# Reading an interface: a minibinder against a methyltransferase

The target is a SAM-dependent methyltransferase from Actinomycetes, or possibly one domain of it. Its site combines helices and loops bearing aromatic and charged side chains.

Target sequence: MSGMSGQYFERMYDADPDPWGFETRWYERRKYALTLSMLPDEHYRSAFEPGCSIGVLTELLASRCDHVLSTDIAEAPLRRARERGIANATFRRESLHDGWPDGRFDLVVLSEMCYYFDPFDLDRLASSAVSASEPGGAVCIAHWRHDVPEYPSTADQVHTAFGSASRMTIVAQYRDDDVLIDVFRVDS

Starting minibinder, 89 residues: GLENIKMRMRRIFRTMAKVAGKTDKDGDKMLEELLKVLHDPKKAKEFMKKLVERLLKENPNDNDYFDRYLDILKNVMFLLIDEYIDELQ

Backbone model:
């Protein structure tokens, strides 16, 4: 898969420890609240959250999971994430371009990261999310809708690709002018 | 090359202008001004920070969508500035 490099993200975090305002912005806090409310199960055994940045969403997910595996391609935000002291989260520096983690998860959360992949790779990304999921697991995706010219894909392209994937079915949708959130159940 | 990076910068500035209720010509002027300092990445990034601050002051709106969008576009421009400087070498 191609897309924006980890070096670009590392330089961004060097200049600002929270360049996206994950902790402070109402957009982010609102998006997280919607995301968590839309997850169909009260509790999950094992969640995978690639693109975790400084771990704000990780901390929220951890309250409903036995364990969260969270990854990012940039080490600077992961250092911040580990400092949160989330007992049931593991933080690793990994890229989905190099592969998905071993094992299966009953929750996969792809928040604000899929539009960094080229449009022609989105079907494979959706397939990989299904393959990483337990039968009957949930996949949740959430993305900013407004045009960012340098992003390879748009939120609408991402959510269309995931909505067309075999072996999972949409079970909840939220959309407004700013954000798309879709939740899928993976086939048993 | 350098001309490809400049065209991509133009697209960012035109998007910034549109979000701020301005025209493509306003976005093109923003690029013209950045080009004057683009040889120095520190000055170029400071120009971008001041530009976002000005656009926010001109639109005193509590809508965090606008602030978030401008911040995203600024951060993408920081990456393009670095790419431009790297290409000069």
């Amino acid at each position: 898969m191609s897309g924006m490099s980890g070096q670009y993200f590392e330089r961004m975090y060097d200049a600002d420890p929270d360049p996206w305002g994950f902790e402070t912005r109402w957009y982010e806090r609102r998006k997280y609240a919607l995301t968590l409310s839309m997850l169909p199960d009260e509790h999950y055994r094992s969640a995978f959250e690639p693109g975790c940045s400084i771990g704000v969403l990780t901390e929220l997910l951890a309250s409903r999971c036995d364990h969260v595996l969270s990854t990012d391609i940039a080490e600077a935000p992961l250092r911040r994430a580990r400092e949160r002291g989330i007992a049931n989260a593991t933080f690793r520096r990994e890229s989905l371009h190099d592969g998905w983690p071993d094992g299966r998860f009953d929750l996969v959360v792809l928040s604000e990261m899929c539009y960094y992949f080229d449009p022609f790779d989105l079907d494979r990304l959706a397939s990989s999310a299904v393959s990483a999921s337990e039968p009957g697991g949930a996949v949740c995706i959430a993305h900013w809708r407004h045009d960012v010219p340098e992003y390879p894909s748009t939120a609408d392209q991402v959510h269309t690709a995931f909505g067309s994937a075999s072996r999972m079915t949409i079970v909840a949708q939220y959309r407004d002018d700013d954000v798309l959130i879709d939740v899928f159940r993976v086939d048993s | 090359g350098l001309e490809n990076i400049k065209m991509r910068m133009r697209r960012i500035f035109r998007t910034m202008a549109k979000v701020a209720g301005k025209t493509d010509k306003d976005g093109d002027k923003m690029l013209e001004e950045l080009l004057k300092v683009l040889h120095d990445p520190k000055k170029a990034k400071e120009f971008m920070k001041k530009l976002v601050e000005r656009l926010l002051k001109e639109n005193p709106n509590d809508n965090d969508y606008f602030d978030r969008y401008l911040d995203i576009l600024k951060n993408v421009m920081f990456l393009l500035i670095d790419e431009y400087i790297d290409e000069l070498q």

All structures and outcomes here are computed predictions, not measurements. Each variant is made from the best design so far and compared with it.

## 1. M16L

Problem: Binder M16, in helix 1, makes no lasting target contact. In the model, does M16L tighten or loosen the complex?

Solution: Neither; the modelled complex is about as tight, and M16 stays. Leucine also lacks a steady contact, which probably explains the indifference.

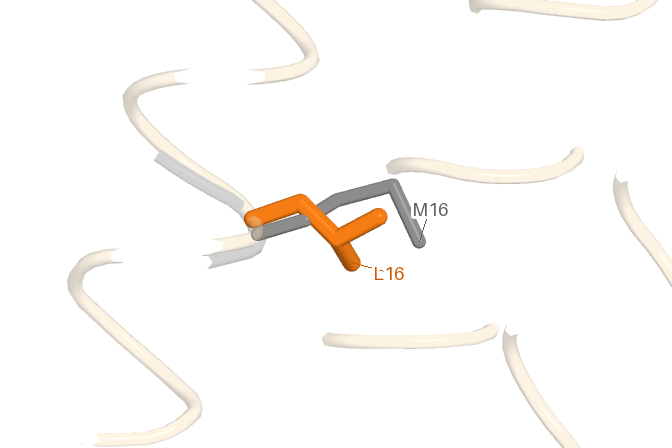
M16L, with the old side chain gray and the new orange; target residues, blue in close-ups, are too distant to appear here. Only one of the repeated predictions is pictured each time, with dashes for its possible hydrogen bonds; the discussion ignores those that don't recur across predictions.

## 2. L56K and Y69H

Problem: Binder L56, in helix 3, has no steady target contact. Y69, in helix 4, rests against target W144, H146 and D147 and hydrogen-bonds to the D147 backbone. Do L56K and Y69H hurt predicted binding?

Solution: No, they are predicted to help, and both carry forward. H69 keeps those contacts except the D147 packing, while K56 gains none. Binder Y65 gains a hydrogen bond to target W26, although binder D67 loses its salt bridge to target R25. The smaller ring may fit better, but neither mutation can be credited alone.

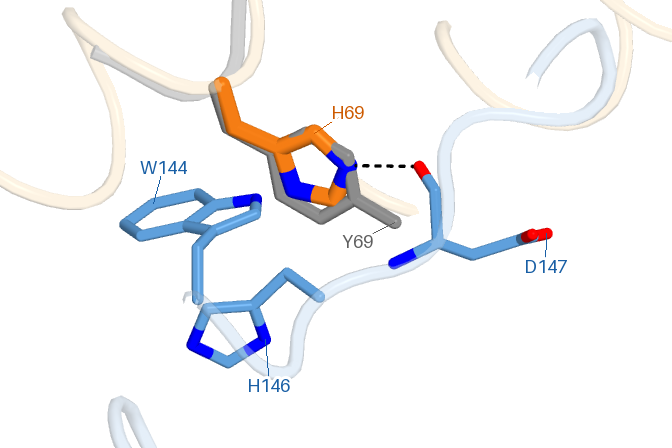
Y69H beside target W144, H146 and D147.

## 3. D64L

Problem: Binder D64, in helix 4, touches target W26 and hydrogen-bonds to the target Y27 backbone. Is D64L positive, negative or null for predicted affinity?

Solution: Strongly negative, most likely, so D64 stays. Leucine still touches W26 but loses the backbone bond, and binder Y65 lets go of W26. The position appears to need a hydrogen-bond acceptor.

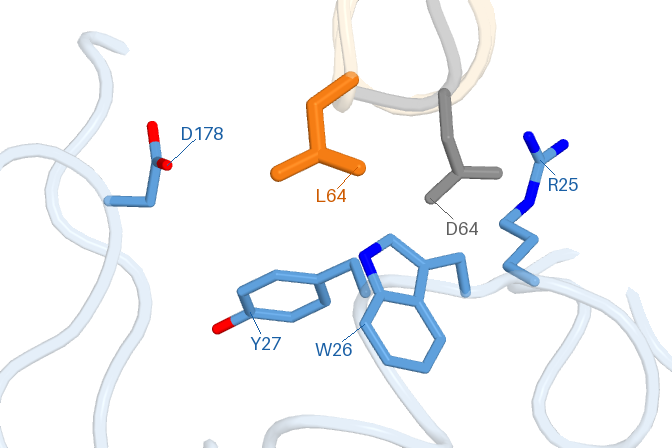
D64L near target R25, W26 and Y27.

## 4. I12V

Problem: Binder I12, in helix 1, lies against target P149. Up, down or flat: predicted binding after I12V?

Solution: Flat in the model, and the mutation is not adopted here. Valine still reaches the proline, so isoleucine's extra carbon seems dispensable.

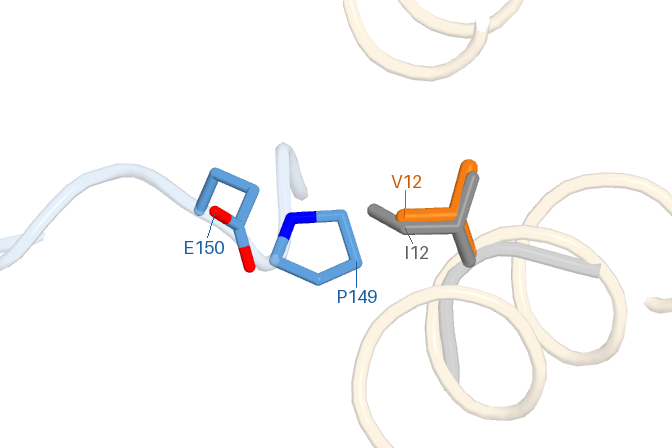
I12V beside target P149 and E150.

## 5. L73F and L79Q

Problem: In binder helix 4, L73 touches target V148, and L79 meets target Y8, R11 and M12. Are L73F and L79Q likely to hurt the interaction?

Solution: Yes, the prediction is far worse, and both leucines stay. The binder can no longer be placed reliably. Crowding by phenylalanine or a polar amide on a largely greasy patch could be responsible.

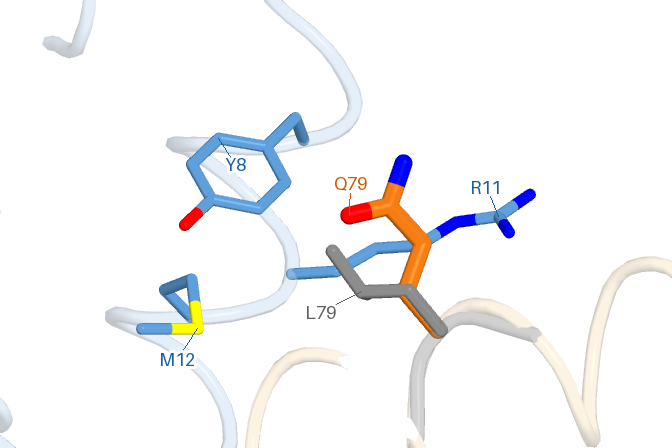
L79Q overlaid on the earlier pose, with target Y8, R11 and M12.

## 6. N75D

Problem: Binder N75, in helix 4, sits against target M12. Does N75D tighten or loosen the modelled complex?

Solution: It loosens the modelled complex greatly, so N75 stays. No dependable arrangement emerges. Since the shape hardly changes, the likely cost is a negative charge beside a nonpolar methionine, or the loss of a hydrogen-bond donor.

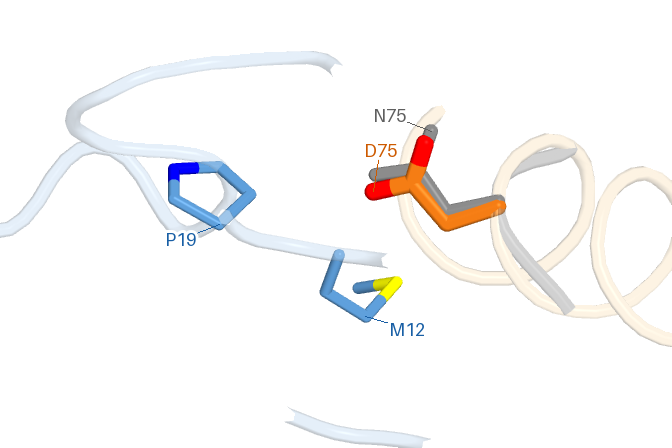
N75D overlaid on the earlier pose, near target M12 and P19.

## 7. R8I and R11E

Problem: In binder helix 1, R8 forms a salt bridge with target E150, and R11 leans on target P149. Do R8I and R11E hurt predicted binding?

Solution: Yes, predicted binding suffers badly, and both arginines stay. The model cannot settle on a complex. Removing two positive charges and adding a negative one near E150 is a plausible cause, though each mutation's share is unknown.

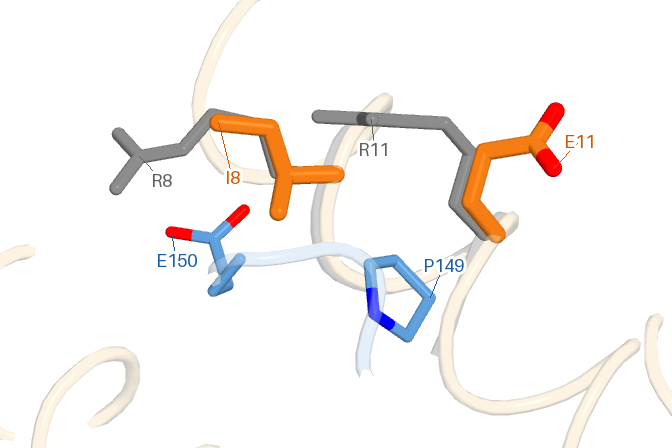
R8I and R11E overlaid on the earlier pose, with target P149 and E150.

## 8. D64A

Problem: Binder D64 contacts target W26 and bonds to the Y27 backbone. How would you rate D64A for predicted affinity: positive, negative or null?

Solution: Very negative, most likely, and D64 remains. Alanine only grazes W26 and Y27, and binder Y65 again loses W26. Large and small nonpolar replacements both fail, pointing to aspartate's hydrogen bond.

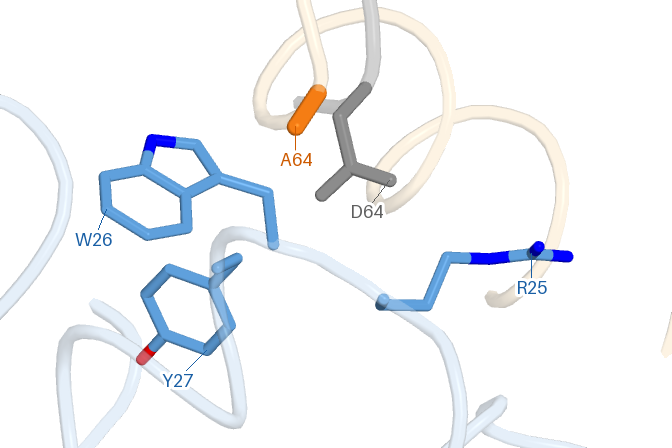
D64A near target R25, W26 and Y27.

## 9. R11M

Problem: Binder R11 rests on target P149. Does predicted binding go up, down or stay flat after R11M?

Solution: Sharply down in the model, so arginine stays. The binder's placement becomes uncertain. Methionine could also cover a proline, so packing alone does not explain this; arginine's charge may matter beside the acidic target loop.

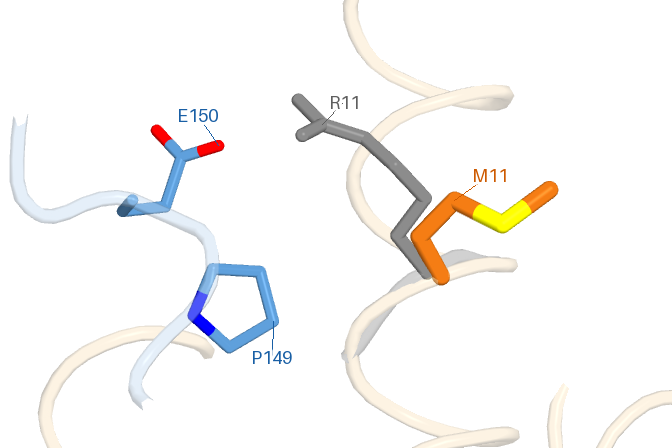
R11M overlaid on the earlier pose, beside target P149 and E150.

## 10. H69Y and L73Y

Problem: Binder H69 touches target W144 and H146 and bonds to the D147 backbone, while binder L73 touches target V148. Could you say whether H69Y and L73Y are likely to hurt the interaction?

Solution: Yes, they are predicted to hurt it greatly, and neither is kept. Y69 hydrogen-bonds to H146 instead of the D147 backbone, and Y73 merely brushes target D147 and P149. The starting design accommodates Y69, so suspicion leans toward the bulky Y73, without proof.

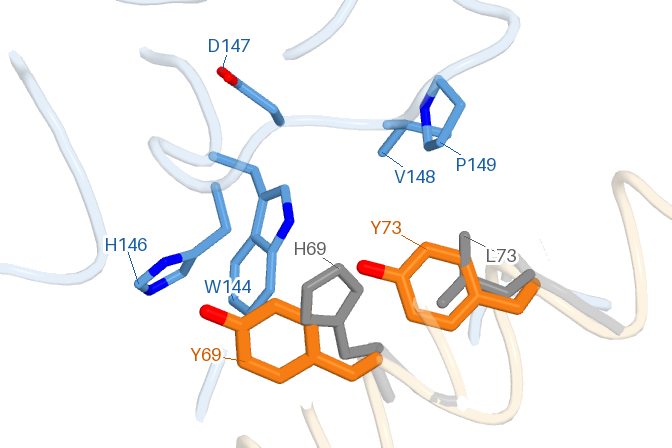
H69Y and L73Y with target W144, H146, D147, V148 and P149.

## 11. Y65F

Problem: Binder Y65, in helix 4, nestles among target W26, Y27, W144 and D178 and hydrogen-bonds to W26. In the model, does Y65F tighten or loosen the complex?

Solution: The modelled complex loosens greatly, and Y65 stays. No trustworthy binding geometry remains. Only the hydroxyl is removed, suggesting that its hydrogen bonding helps seat the ring.

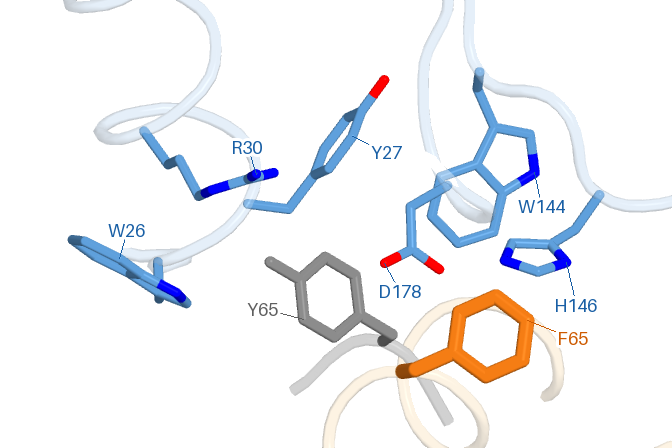
Y65F overlaid on the earlier pose, among target W26, Y27, W144 and D178.

## 12. I12R and L73A

Problem: Binder I12 and L73 touch target P149 and V148, respectively. Do I12R and L73A hurt predicted binding?

Solution: Yes, predicted binding falls steeply, and both are discarded. The model is unsure where the binder sits. Either mutation could spoil the nonpolar fit to this loop, arginine by adding bulk and charge, alanine by leaving a gap.

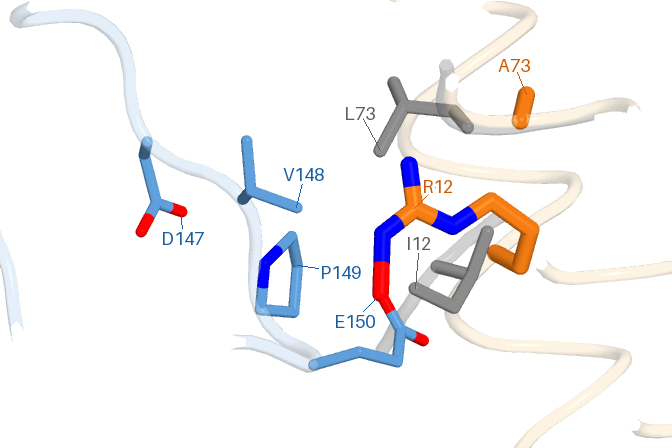
I12R and L73A along target D147, V148, P149 and E150.

## 13. I12R

Problem: Binder I12 lies against target P149. Is I12R alone positive, negative or null for predicted affinity?

Solution: Strongly negative, most likely, so it is rejected. Placement is again unreliable. Arginine suffices to do the damage, probably because this spot suits a compact nonpolar group. The effect of L73A remains unknown.

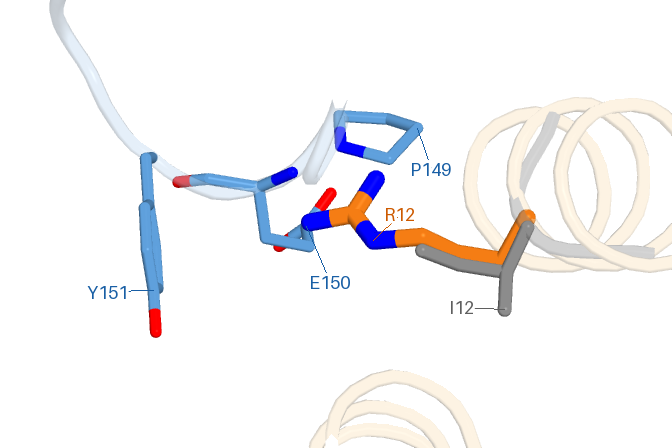
I12R overlaid on the earlier pose, near target P149, E150 and Y151.

## 14. D71N and L73F

Problem: In binder helix 4, D71 forms a salt bridge with target R25, and L73 meets target V148. Up, down or flat: predicted binding after D71N and L73F?

Solution: Far down in the model, and neither carries forward. No convincing complex forms. Asparagine cannot keep the salt bridge, but L73F also appears in variant 5's failure, so the lost charge may not be the cause.

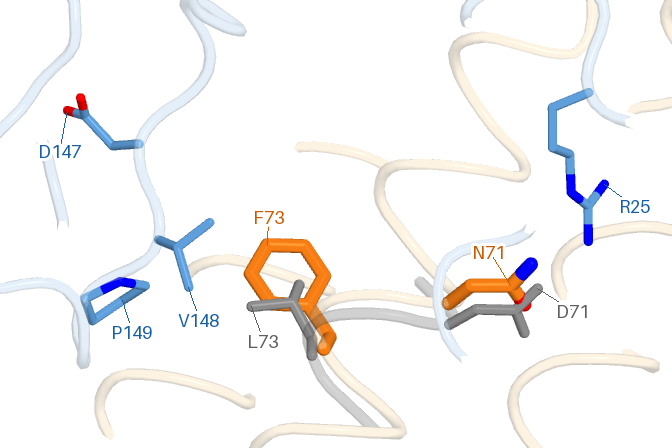
D71N and L73F with target R25, D147, V148 and P149.

## 15. F66S

Problem: Binder F66, in helix 4, has no persistent target contact. Would you expect F66S to hurt the interaction?

Solution: No, it is actually predicted to help, and it joins the best design so far. Serine makes no steady contact either. Elsewhere, binder T15 and Y65 lose packing on target D147 and W26, respectively. These contacts do not explain the gain.

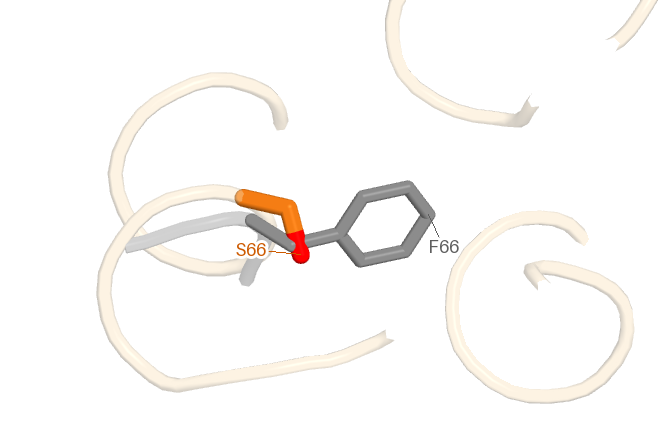
F66S, with no target residue near enough to draw.

## 16. I12V and H69Q

Problem: Binder I12 touches target P149, while binder H69 lies against target W144 and H146 and bonds to the D147 backbone. Do I12V and H69Q tighten or loosen the modelled complex?

Solution: They tighten the modelled complex, and both are kept. V12 retains P149, and Q69 keeps the backbone bond while trading ring packing for a hydrogen bond to W144. Binder L73 loses target V148 but touches P149. Because I12V alone is neutral in variant 4, glutamine's added bond is the likelier cause.

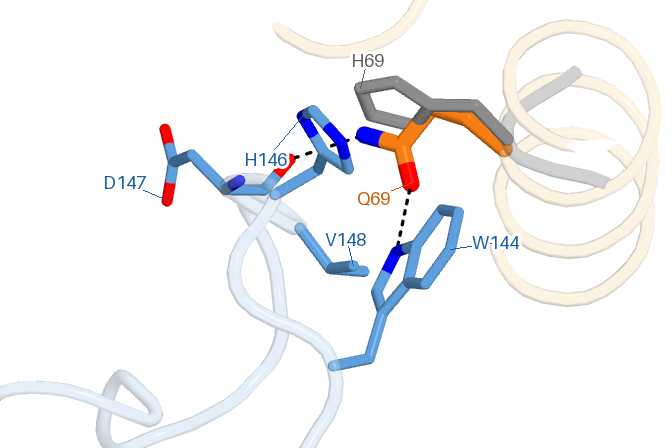
H69Q beside target W144, H146, D147 and V148.

## 17. L73V and L80Y

Problem: In binder helix 4, L73 contacts target P149, and L80 contacts target E150. Do L73V and L80Y hurt predicted binding?

Solution: Yes, the predicted loss is large, so both leucines stay. The binder finds no assured position. Valine may be too short or tyrosine too bulky; this pair cannot tell us which.

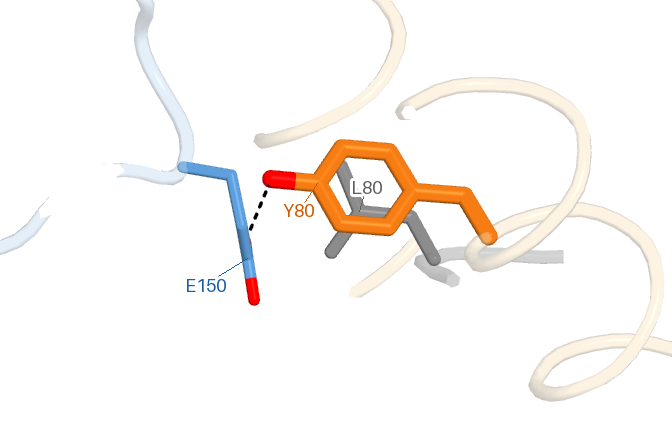
L80Y beside target E150.

## 18. R8S and Q69F

Problem: Binder R8 forms a salt bridge with target E150, and binder Q69 hydrogen-bonds to target W144 and the D147 backbone. Are R8S and Q69F positive, negative or null for predicted affinity?

Solution: Strongly negative, most likely, and neither is kept. S8 replaces the salt bridge with a hydrogen bond, while F69 presses on target W144, H146, D147 and V148 without glutamine's bonds. Binder R11 now pairs with E150, apparently too little compensation. Either mutation, or both, could be responsible.

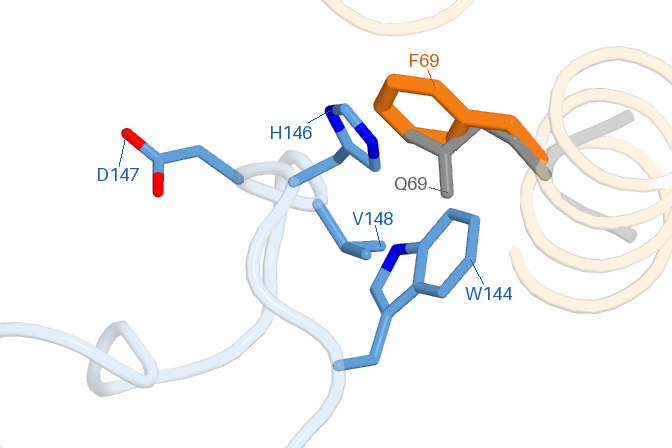
Q69F beside target W144, H146, D147 and V148.

## What the target wants

The best design overall is variant 16, which carries I12V, L56K, F66S and Y69Q relative to the start and is predicted to bind far better.

Final sequence: GLENIKMRMRRVFRTMAKVAGKTDKDGDKMLEELLKVLHDPKKAKEFMKKLVERLKKENPNDNDYSDRQLDILKNVMFLLIDEYIDELQ

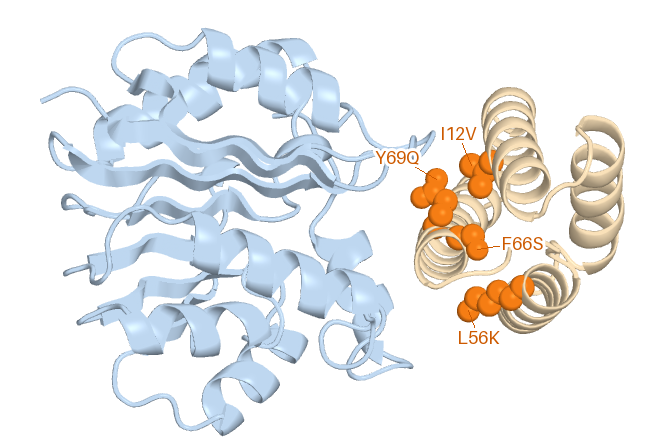
The final complex, with the target pale blue, the binder pale orange and side chains that differ from the start as orange spheres.

The predictions favor an interface carried by binder helix 4, with specific polar groups: aspartate at 64 for the target W26 and Y27 backbone, tyrosine with its hydroxyl at 65, glutamine at 69 for target W144 and D147, and neutral asparagine at 75 beside target M12. Away from direct contact, they prefer serine to phenylalanine at 66.

In the final model, binder R68 forms salt bridges with target E28 and E112, binder D71 with target R25, and binder D82 with target R11. Binder I72, L73, V76, L79 and L80 supply nonpolar packing. None of these is tested alone, although every variant that replaces L73 fares far worse.

In binder helix 1, the predictions favor valine or isoleucine at 12 and arginine at 11 against target P149, and probably arginine at 8 for target E150. They argue against removing those positive charges, adding charge at 12 or 75, stripping the polar groups from 64 or 65 and, less certainly, placing large aromatic rings at 69 or 73.